# Design review: a minibinder for a DUF2188 domain-containing protein

The target was a DUF2188 domain-containing protein from Alphaproteobacteria.

Target sequence: MSHYVLHSWDQRSAAREEIAFDSVSIAGALDKAKKVARGTKADLYENGRPVCSMELVGKTGVWLIGKPNESTED

Starting binder: SRYLMTILIQTTTLEEALEGLELAKKYAKKPTYEVGIIGFKEDEDEIEEEELESVPITEEELLNKIKELLEEVKELDDDNVYINIFISWDEEEQ

All structures and binding outcomes were predicted from modeled complexes, not measured.

## 1. Candidate p.Thr6Leu/p.Gln10Tyr

The affinity of p.Thr6Leu/p.Gln10Tyr was estimated to be lower than that of the starting design, which remained the incumbent. On the binder's first strand, Thr6 had paired backbones with target Ile65, and Gln10 had hydrogen-bonded to target Asp31 and Lys34. The candidate could not be placed reliably, leaving the cause unclear.

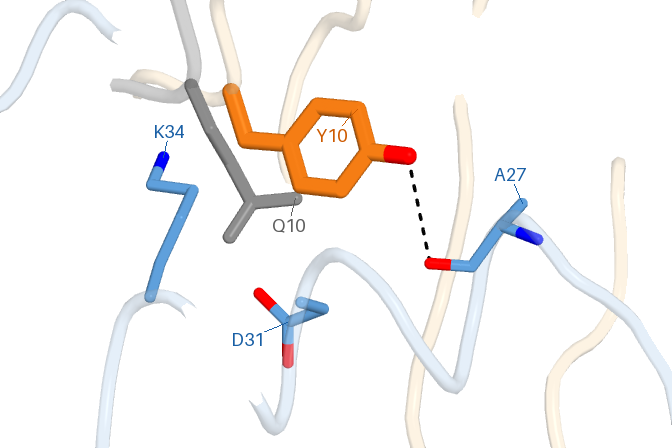
Binder p.Gln10Tyr (old side chain gray, new orange) with target Ala27, Asp31 and Lys34 (blue). These views use one predicted model apiece and draw its polar contacts as dashes; only those that persist from model to model count as bonds in the text.

## 2. Candidate p.Gln10Glu

With p.Gln10Glu, the modeled interaction was reinforced. Glutamate gave up glutamine's hydrogen bonds for packing and a salt bridge with Lys34 on the target's helix, apparently outweighing repulsion from target Asp31. Binder Leu8, Asn84 and Phe86 also gained contacts with that helix. The substitution was kept.

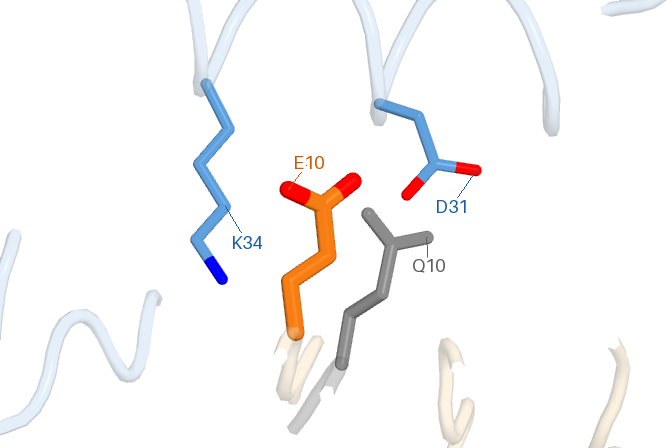
Binder p.Gln10Glu with target Asp31 and Lys34.

## 3. Candidate p.Leu23Ile/p.Ile57Val

If tested, p.Leu23Ile/p.Ile57Val was expected to come out ahead of the incumbent. On the binder's first helix, Ile23 retained target Val62 but released target Val57, while binder loop position 57 made no lasting contact either way. Elsewhere, binder Glu10 gained a backbone hydrogen bond with target Gly61. Both substitutions were carried forward, their contributions unresolved.

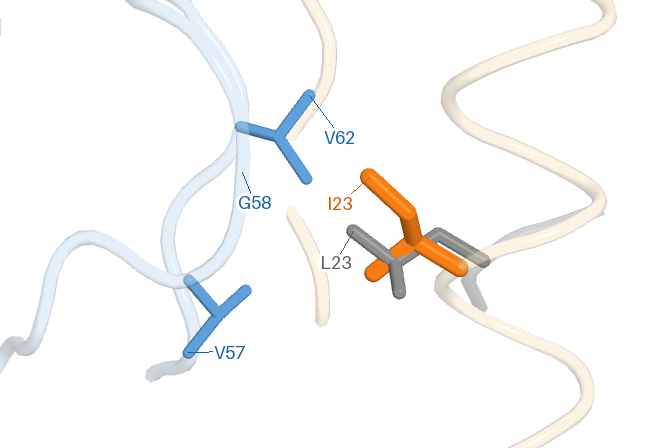
Binder p.Leu23Ile with target Val57, Gly58 and Val62.

## 4. Candidate p.Thr6Ile/p.Ile38Val

Our model estimated that p.Thr6Ile/p.Ile38Val left binding about the same. Binder Ile6 paired with and lay against target Ile65 as threonine had, and the shorter Val38, on the second strand, still reached target Asp31. Neither was adopted.

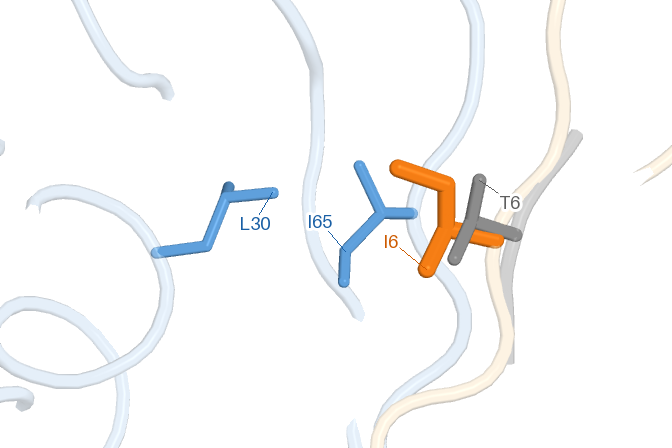
Binder p.Thr6Ile with target Leu30 and Ile65.

## 5. Candidate p.Leu8Lys/p.Ile38Val

Introducing p.Leu8Lys/p.Ile38Val was predicted to lower binding. On the binder's first strand, Leu8 had nestled among target Leu30, Asp31, Lys34 and Ile65. Lysine formed a salt bridge with Asp31 but packed only against Ile65, and binder Val38 just grazed Asp31. The charge pair probably could not repay the lost packing, and the incumbent stayed.

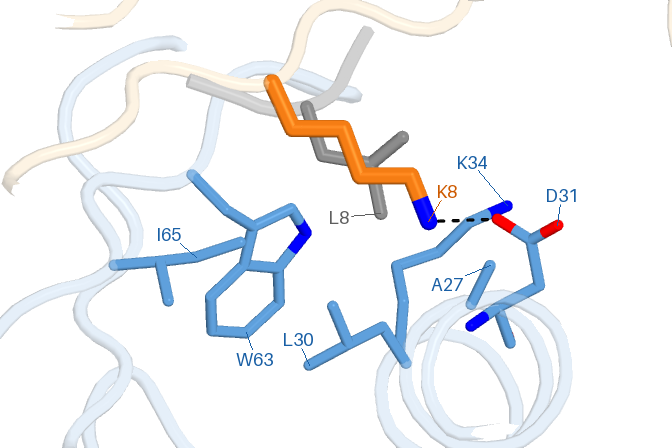
Binder p.Leu8Lys with target Leu30, Asp31, Lys34 and Ile65.

## 6. Candidate p.Thr6Ile

With p.Thr6Ile engineered in, the binder was modeled as an essentially unchanged partner. Backbone pairing and packing with target Ile65 persisted, suggesting that either β-branched side chain suited this strand. The incumbent kept threonine.

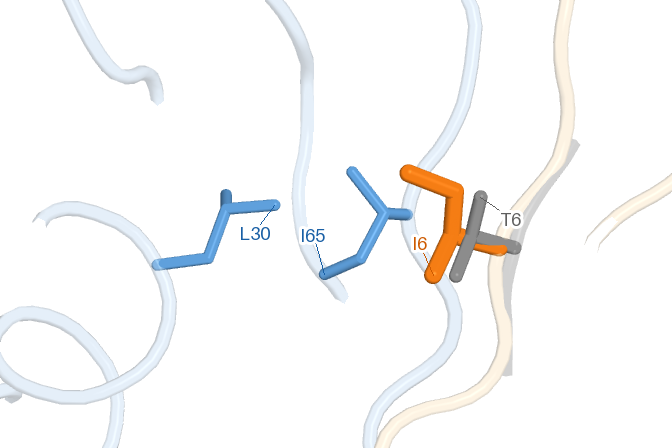
Binder p.Thr6Ile beside target Leu30 and Ile65.

## 7. Candidate p.Glu10Gln/p.Ile23Leu

The affinity of p.Glu10Gln/p.Ile23Leu was estimated to be below the incumbent's. Binder Leu23 regained target Val57, but Gln10 lacked the salt bridge to target Lys34 and the backbone bond to target Gly61. This fitted the advantage of glutamate seen in candidate 2, and both reversions were dropped.

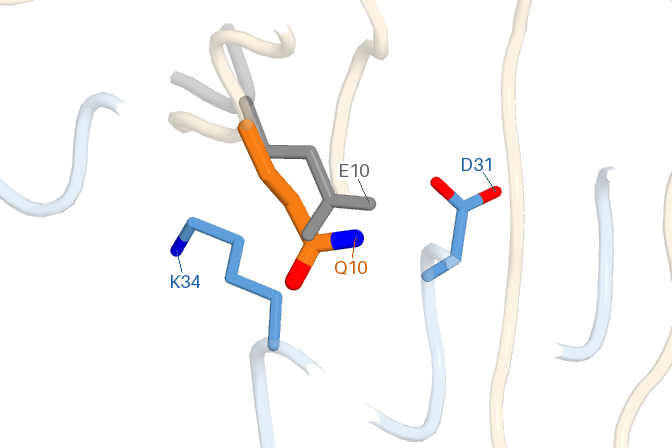
Binder p.Glu10Gln with target Asp31 and Lys34.

## 8. Candidate p.Tyr3Gln

With p.Tyr3Gln, the computed interaction was undermined. Glutamine still touched target Lys67, but farther along the binder strand, Thr6, Leu8 and Glu10 lost contacts. An aromatic ring against the lysine's aliphatic stem may have steadied the strand better, and Tyr3 was retained.

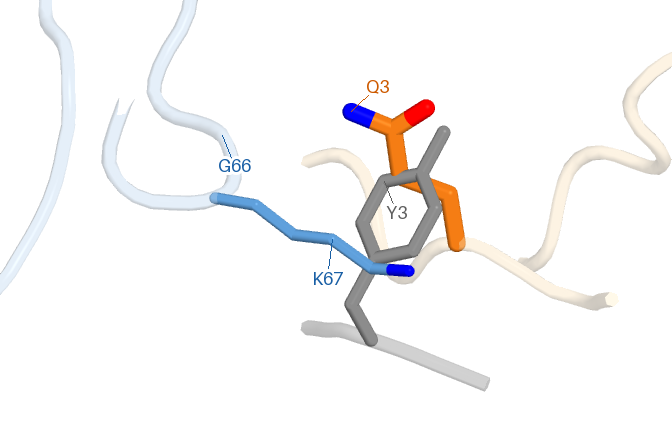
Binder p.Tyr3Gln with target Gly66 and Lys67.

## 9. Candidate p.Ile7Lys/p.Glu49Lys

If tested, p.Ile7Lys/p.Glu49Lys was expected to fall far behind the incumbent. Binder Ile7 had rested on target Leu64, and loop residue Glu49 had formed a salt bridge with target Lys32. No dependable arrangement emerged, so a buried charge and repulsion between lysines were only plausible explanations. The pair was discarded.

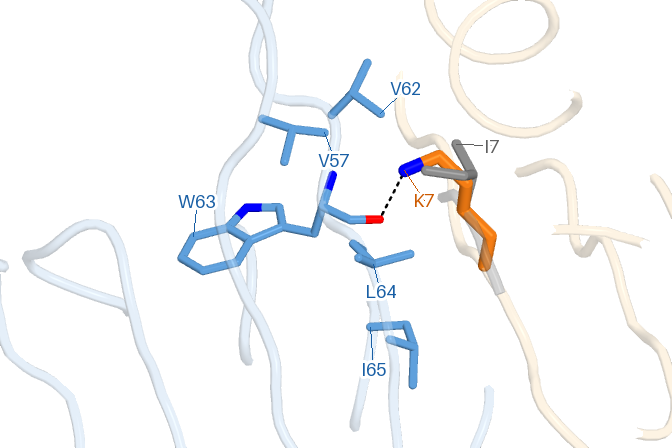
Binder p.Ile7Lys with target Val57, Val62 and Leu64.

## 10. Candidate p.Leu8Asn/p.Glu10Lys

Our model estimated that p.Leu8Asn/p.Glu10Lys sharply diminished binding. Binder Asn8 hydrogen-bonded to target Lys34 but surrendered most of leucine's packing. Binder Lys10 lost the salt bridge to that lysine and only brushed target Gly61. Either loss could have mattered, and the incumbent stood.

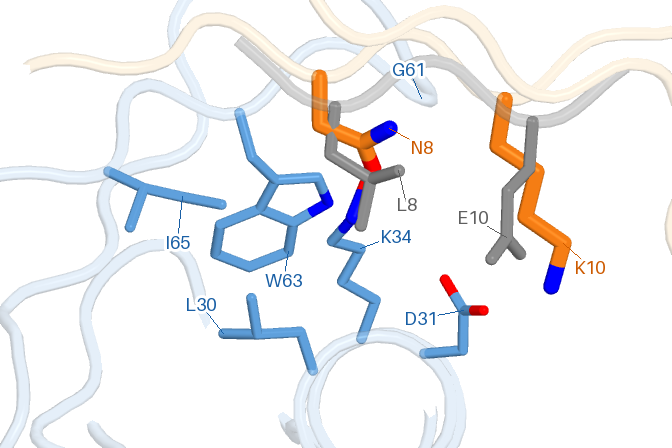
Binder p.Leu8Asn/p.Glu10Lys with target Leu30, Asp31, Lys34 and Gly61.

## 11. Candidate p.Glu10Asp/p.Glu19Ile

Introducing p.Glu10Asp/p.Glu19Ile was predicted to weaken binding. Binder Asp10 preserved the salt bridge with target Lys34 but not the backbone bond with target Gly61, while binder helix position 19 scarcely met the target in either form. Glutamate's length may have mattered alongside its charge, although this was not isolated. Neither substitution was kept.

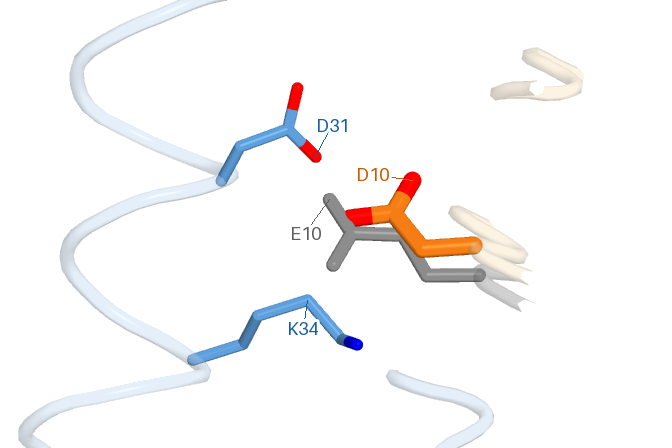
Binder p.Glu10Asp with target Asp31 and Lys34.

## 12. Candidate p.Leu8Ile/p.Glu92Asp

With p.Leu8Ile/p.Glu92Asp built in, the binder was modeled as a looser partner. Binder Ile8 held target Trp63 and Ile65 but lost the target's helix, perhaps because it branches closer to the backbone than leucine. Position 92, on the binder's fourth strand, had no persistent contact before or after. The incumbent remained.

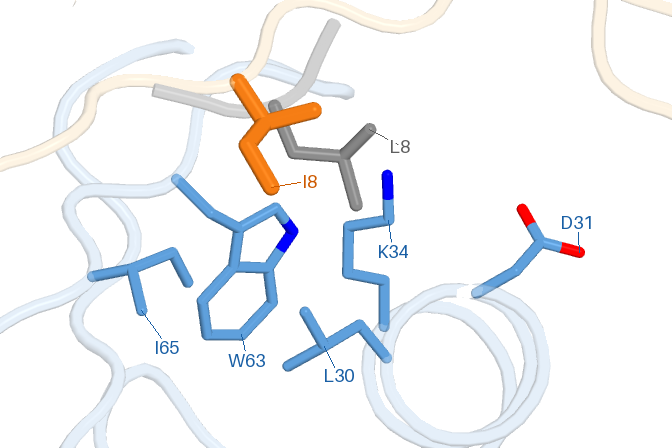
Binder p.Leu8Ile with target Leu30, Lys34, Trp63 and Ile65.

## 13. Candidate p.Glu10Phe/p.Ile23Leu

The affinity of p.Glu10Phe/p.Ile23Leu was estimated to be far below the incumbent's. Binder Phe10 lay against target Asp31 with no charge to offer target Lys34, and the binder shifted, its Leu8 losing both residues. Renewed contact between binder Leu23 and target Val57 apparently did not compensate. The pair was rejected.

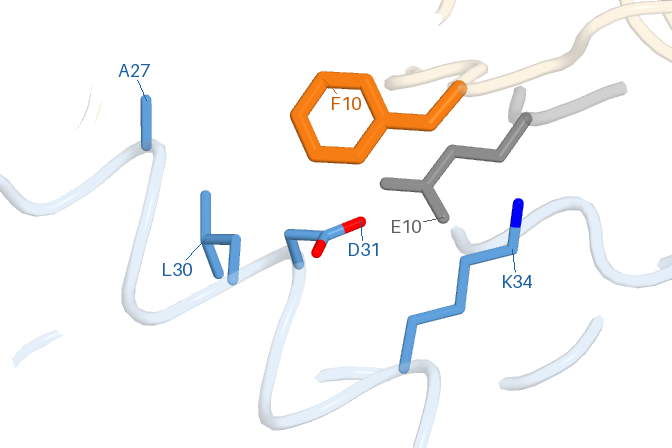
Binder p.Glu10Phe with target Ala27, Leu30, Asp31 and Lys34.

## 14. Candidate p.Ile38Ala/p.Phe40Lys

With p.Ile38Ala/p.Phe40Lys, the predicted interaction was greatly reinforced. Binder Ile38 and loop residue Phe40 had both covered target Asp31, whereas Ala38 hardly reached it and Lys40 made no stable contact. Binder Tyr82 now hydrogen-bonded to that aspartate, and Glu10 gained a salt bridge with target Lys35. Clearing hydrophobic bulk may have admitted a polar partner for the carboxylate. This became the incumbent.

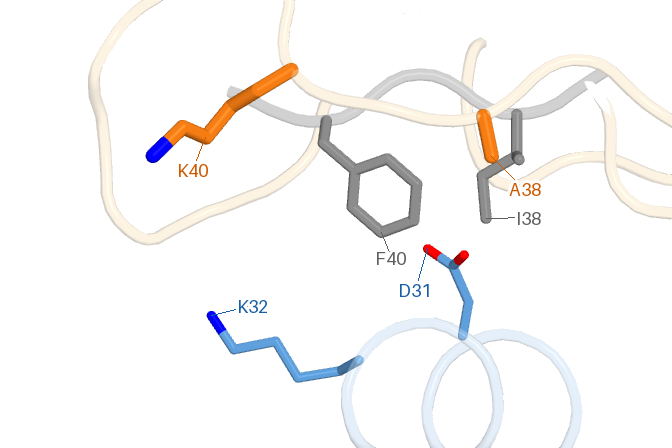
Binder p.Ile38Ala/p.Phe40Lys with target Asp31 and Lys32.

## 15. Candidate p.Lys40Phe

If tested, p.Lys40Phe was expected to trail the incumbent. Phenylalanine leaned on target Lys35 where lysine had made no steady contact, so the contacts did not explain the decline. The reversion did indicate that binder Lys40 contributed when Ala38 was present, and it stayed.

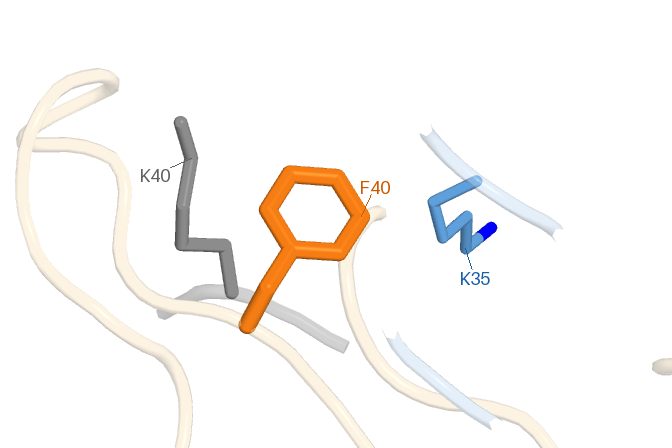
Binder p.Lys40Phe with target Lys35.

## 16. Candidate p.Ile7Val/p.Asn84Arg

Our model estimated that p.Ile7Val/p.Asn84Arg greatly diminished binding. The smaller binder Val7 only skimmed target Leu64. On the binder's fourth strand, Asn84 had hydrogen-bonded to target Asp31 and Lys34, while arginine paired with the aspartate but brought positive charge near the lysine. The binder shifted, possibly through both effects, and neither substitution was retained.

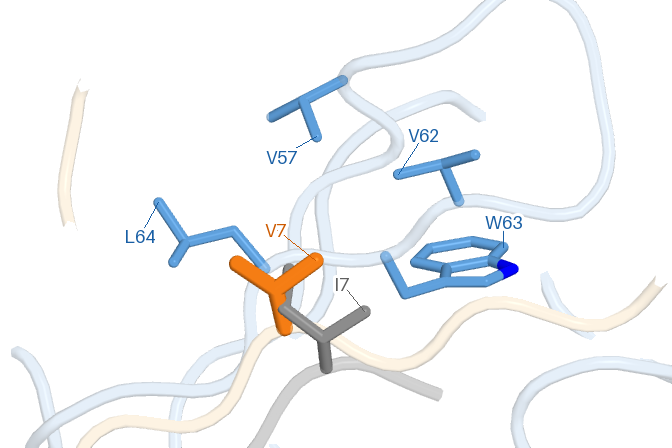
Binder p.Ile7Val with target Val62, Trp63 and Leu64.

## 17. Candidate p.Thr6Ile/p.Thr11Ala

Introducing p.Thr6Ile/p.Thr11Ala was predicted to raise binding. Binder Ile6 kept threonine's contacts with target Ile65, and position 11 on the same strand had no lasting ones, leaving the gain unexplained. The earlier neutrality of p.Thr6Ile pointed toward Ala11, but the background had since changed. Both were carried forward.

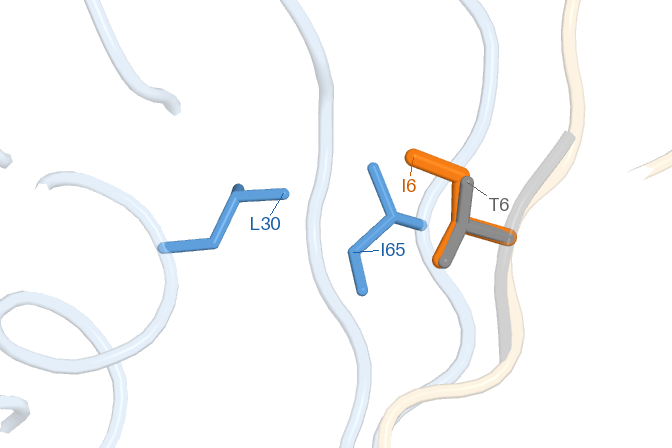
Binder p.Thr6Ile near target Leu30 and Ile65.

## 18. Candidate p.Leu8Asn/p.Glu49Ser

With p.Leu8Asn/p.Glu49Ser engineered in, the binder was modeled as a much looser partner. Binder Asn8 traded packing against target Leu30 and Lys34 for a hydrogen bond to the lysine, Ser49 forfeited the salt bridge with target Lys32, and binder Asn84 lost its hydrogen bonds. Together these probably loosened the hold on the target's helix. The incumbent stayed.

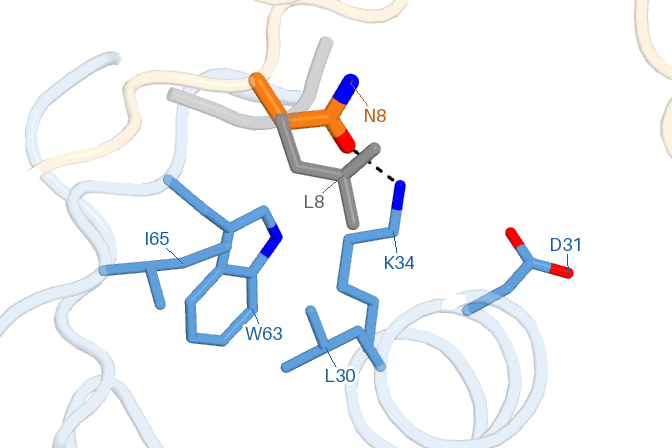
Binder p.Leu8Asn with target Leu30, Lys34 and Trp63.

## 19. Candidate p.Tyr82Glu/p.Glu93Ala

The affinity of p.Tyr82Glu/p.Glu93Ala was estimated to be far lower than the incumbent's. On the binder's fourth strand, Glu82 gained a salt bridge with target Lys34 but replaced tyrosine's hydrogen bond to target Asp31 with a like charge. Binder Ala93 lost the salt bridge with target Lys67. The effects could not be separated, and both were dropped.

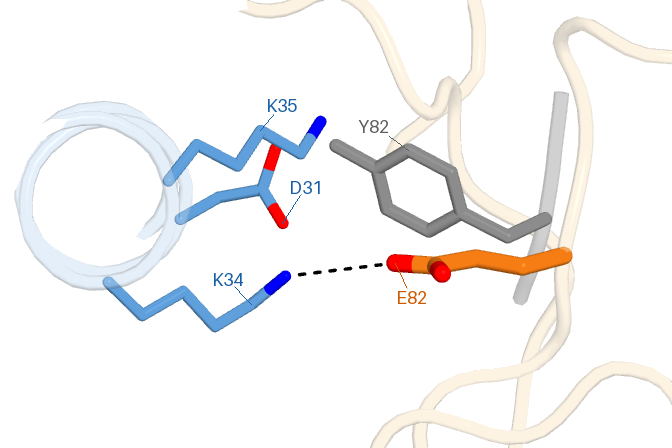
Binder p.Tyr82Glu with target Asp31, Lys34 and Lys35.

## What the predictions favored

Candidate 17 was the best overall, with predicted binding far better than the starting design's. It carried p.Thr6Ile/p.Gln10Glu/p.Thr11Ala/p.Leu23Ile/p.Ile38Ala/p.Phe40Lys/p.Ile57Val.

Final binder: SRYLMIILIEATTLEEALEGLEIAKKYAKKPTYEVGIAGKKEDEDEIEEEELESVPVTEEELLNKIKELLEEVKELDDDNVYINIFISWDEEEQ

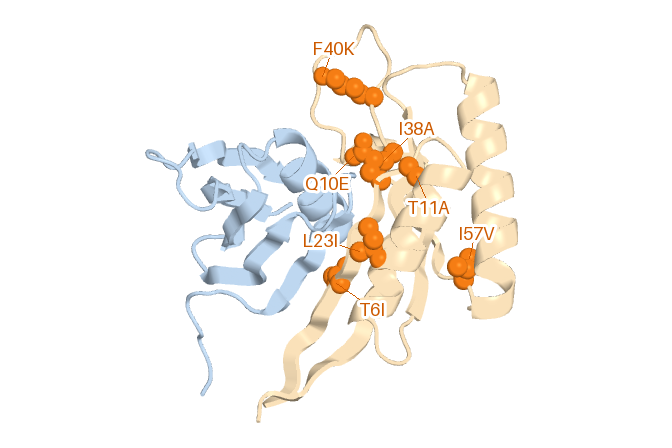
The final complex, with the target pale blue, the binder pale orange and side chains that differ from the start as orange spheres.

The predictions favored a binder strand paired through positions 6, 8 and 10 with target Ile65, Trp63 and Gly61. Along it they preferred aromatic Tyr3, hydrophobic Ile7, a leucine at 8 that reached the target's helix, and a glutamate at 10 facing target Lys34 and Lys35. Position 6 accepted threonine or isoleucine.

Around target Asp31, the favored binder offered neutral hydrogen-bonding partners, Tyr82 and Asn84, with a small Ala38 and lysine rather than phenylalanine at 40. Its acidic Glu49 and Glu93 met target Lys32 and Lys67, and its hydrophobic Ile23 covered target Val62.

The predictions disfavored polar or β-branched residues at binder position 8, aromatic or positive ones at 10, a smaller or charged residue at 7, charges at 82 or 84, and removal of the acids at 49 and 93. These warnings came from paired substitutions, so they were firmest at the repeatedly varied positions 8 and 10.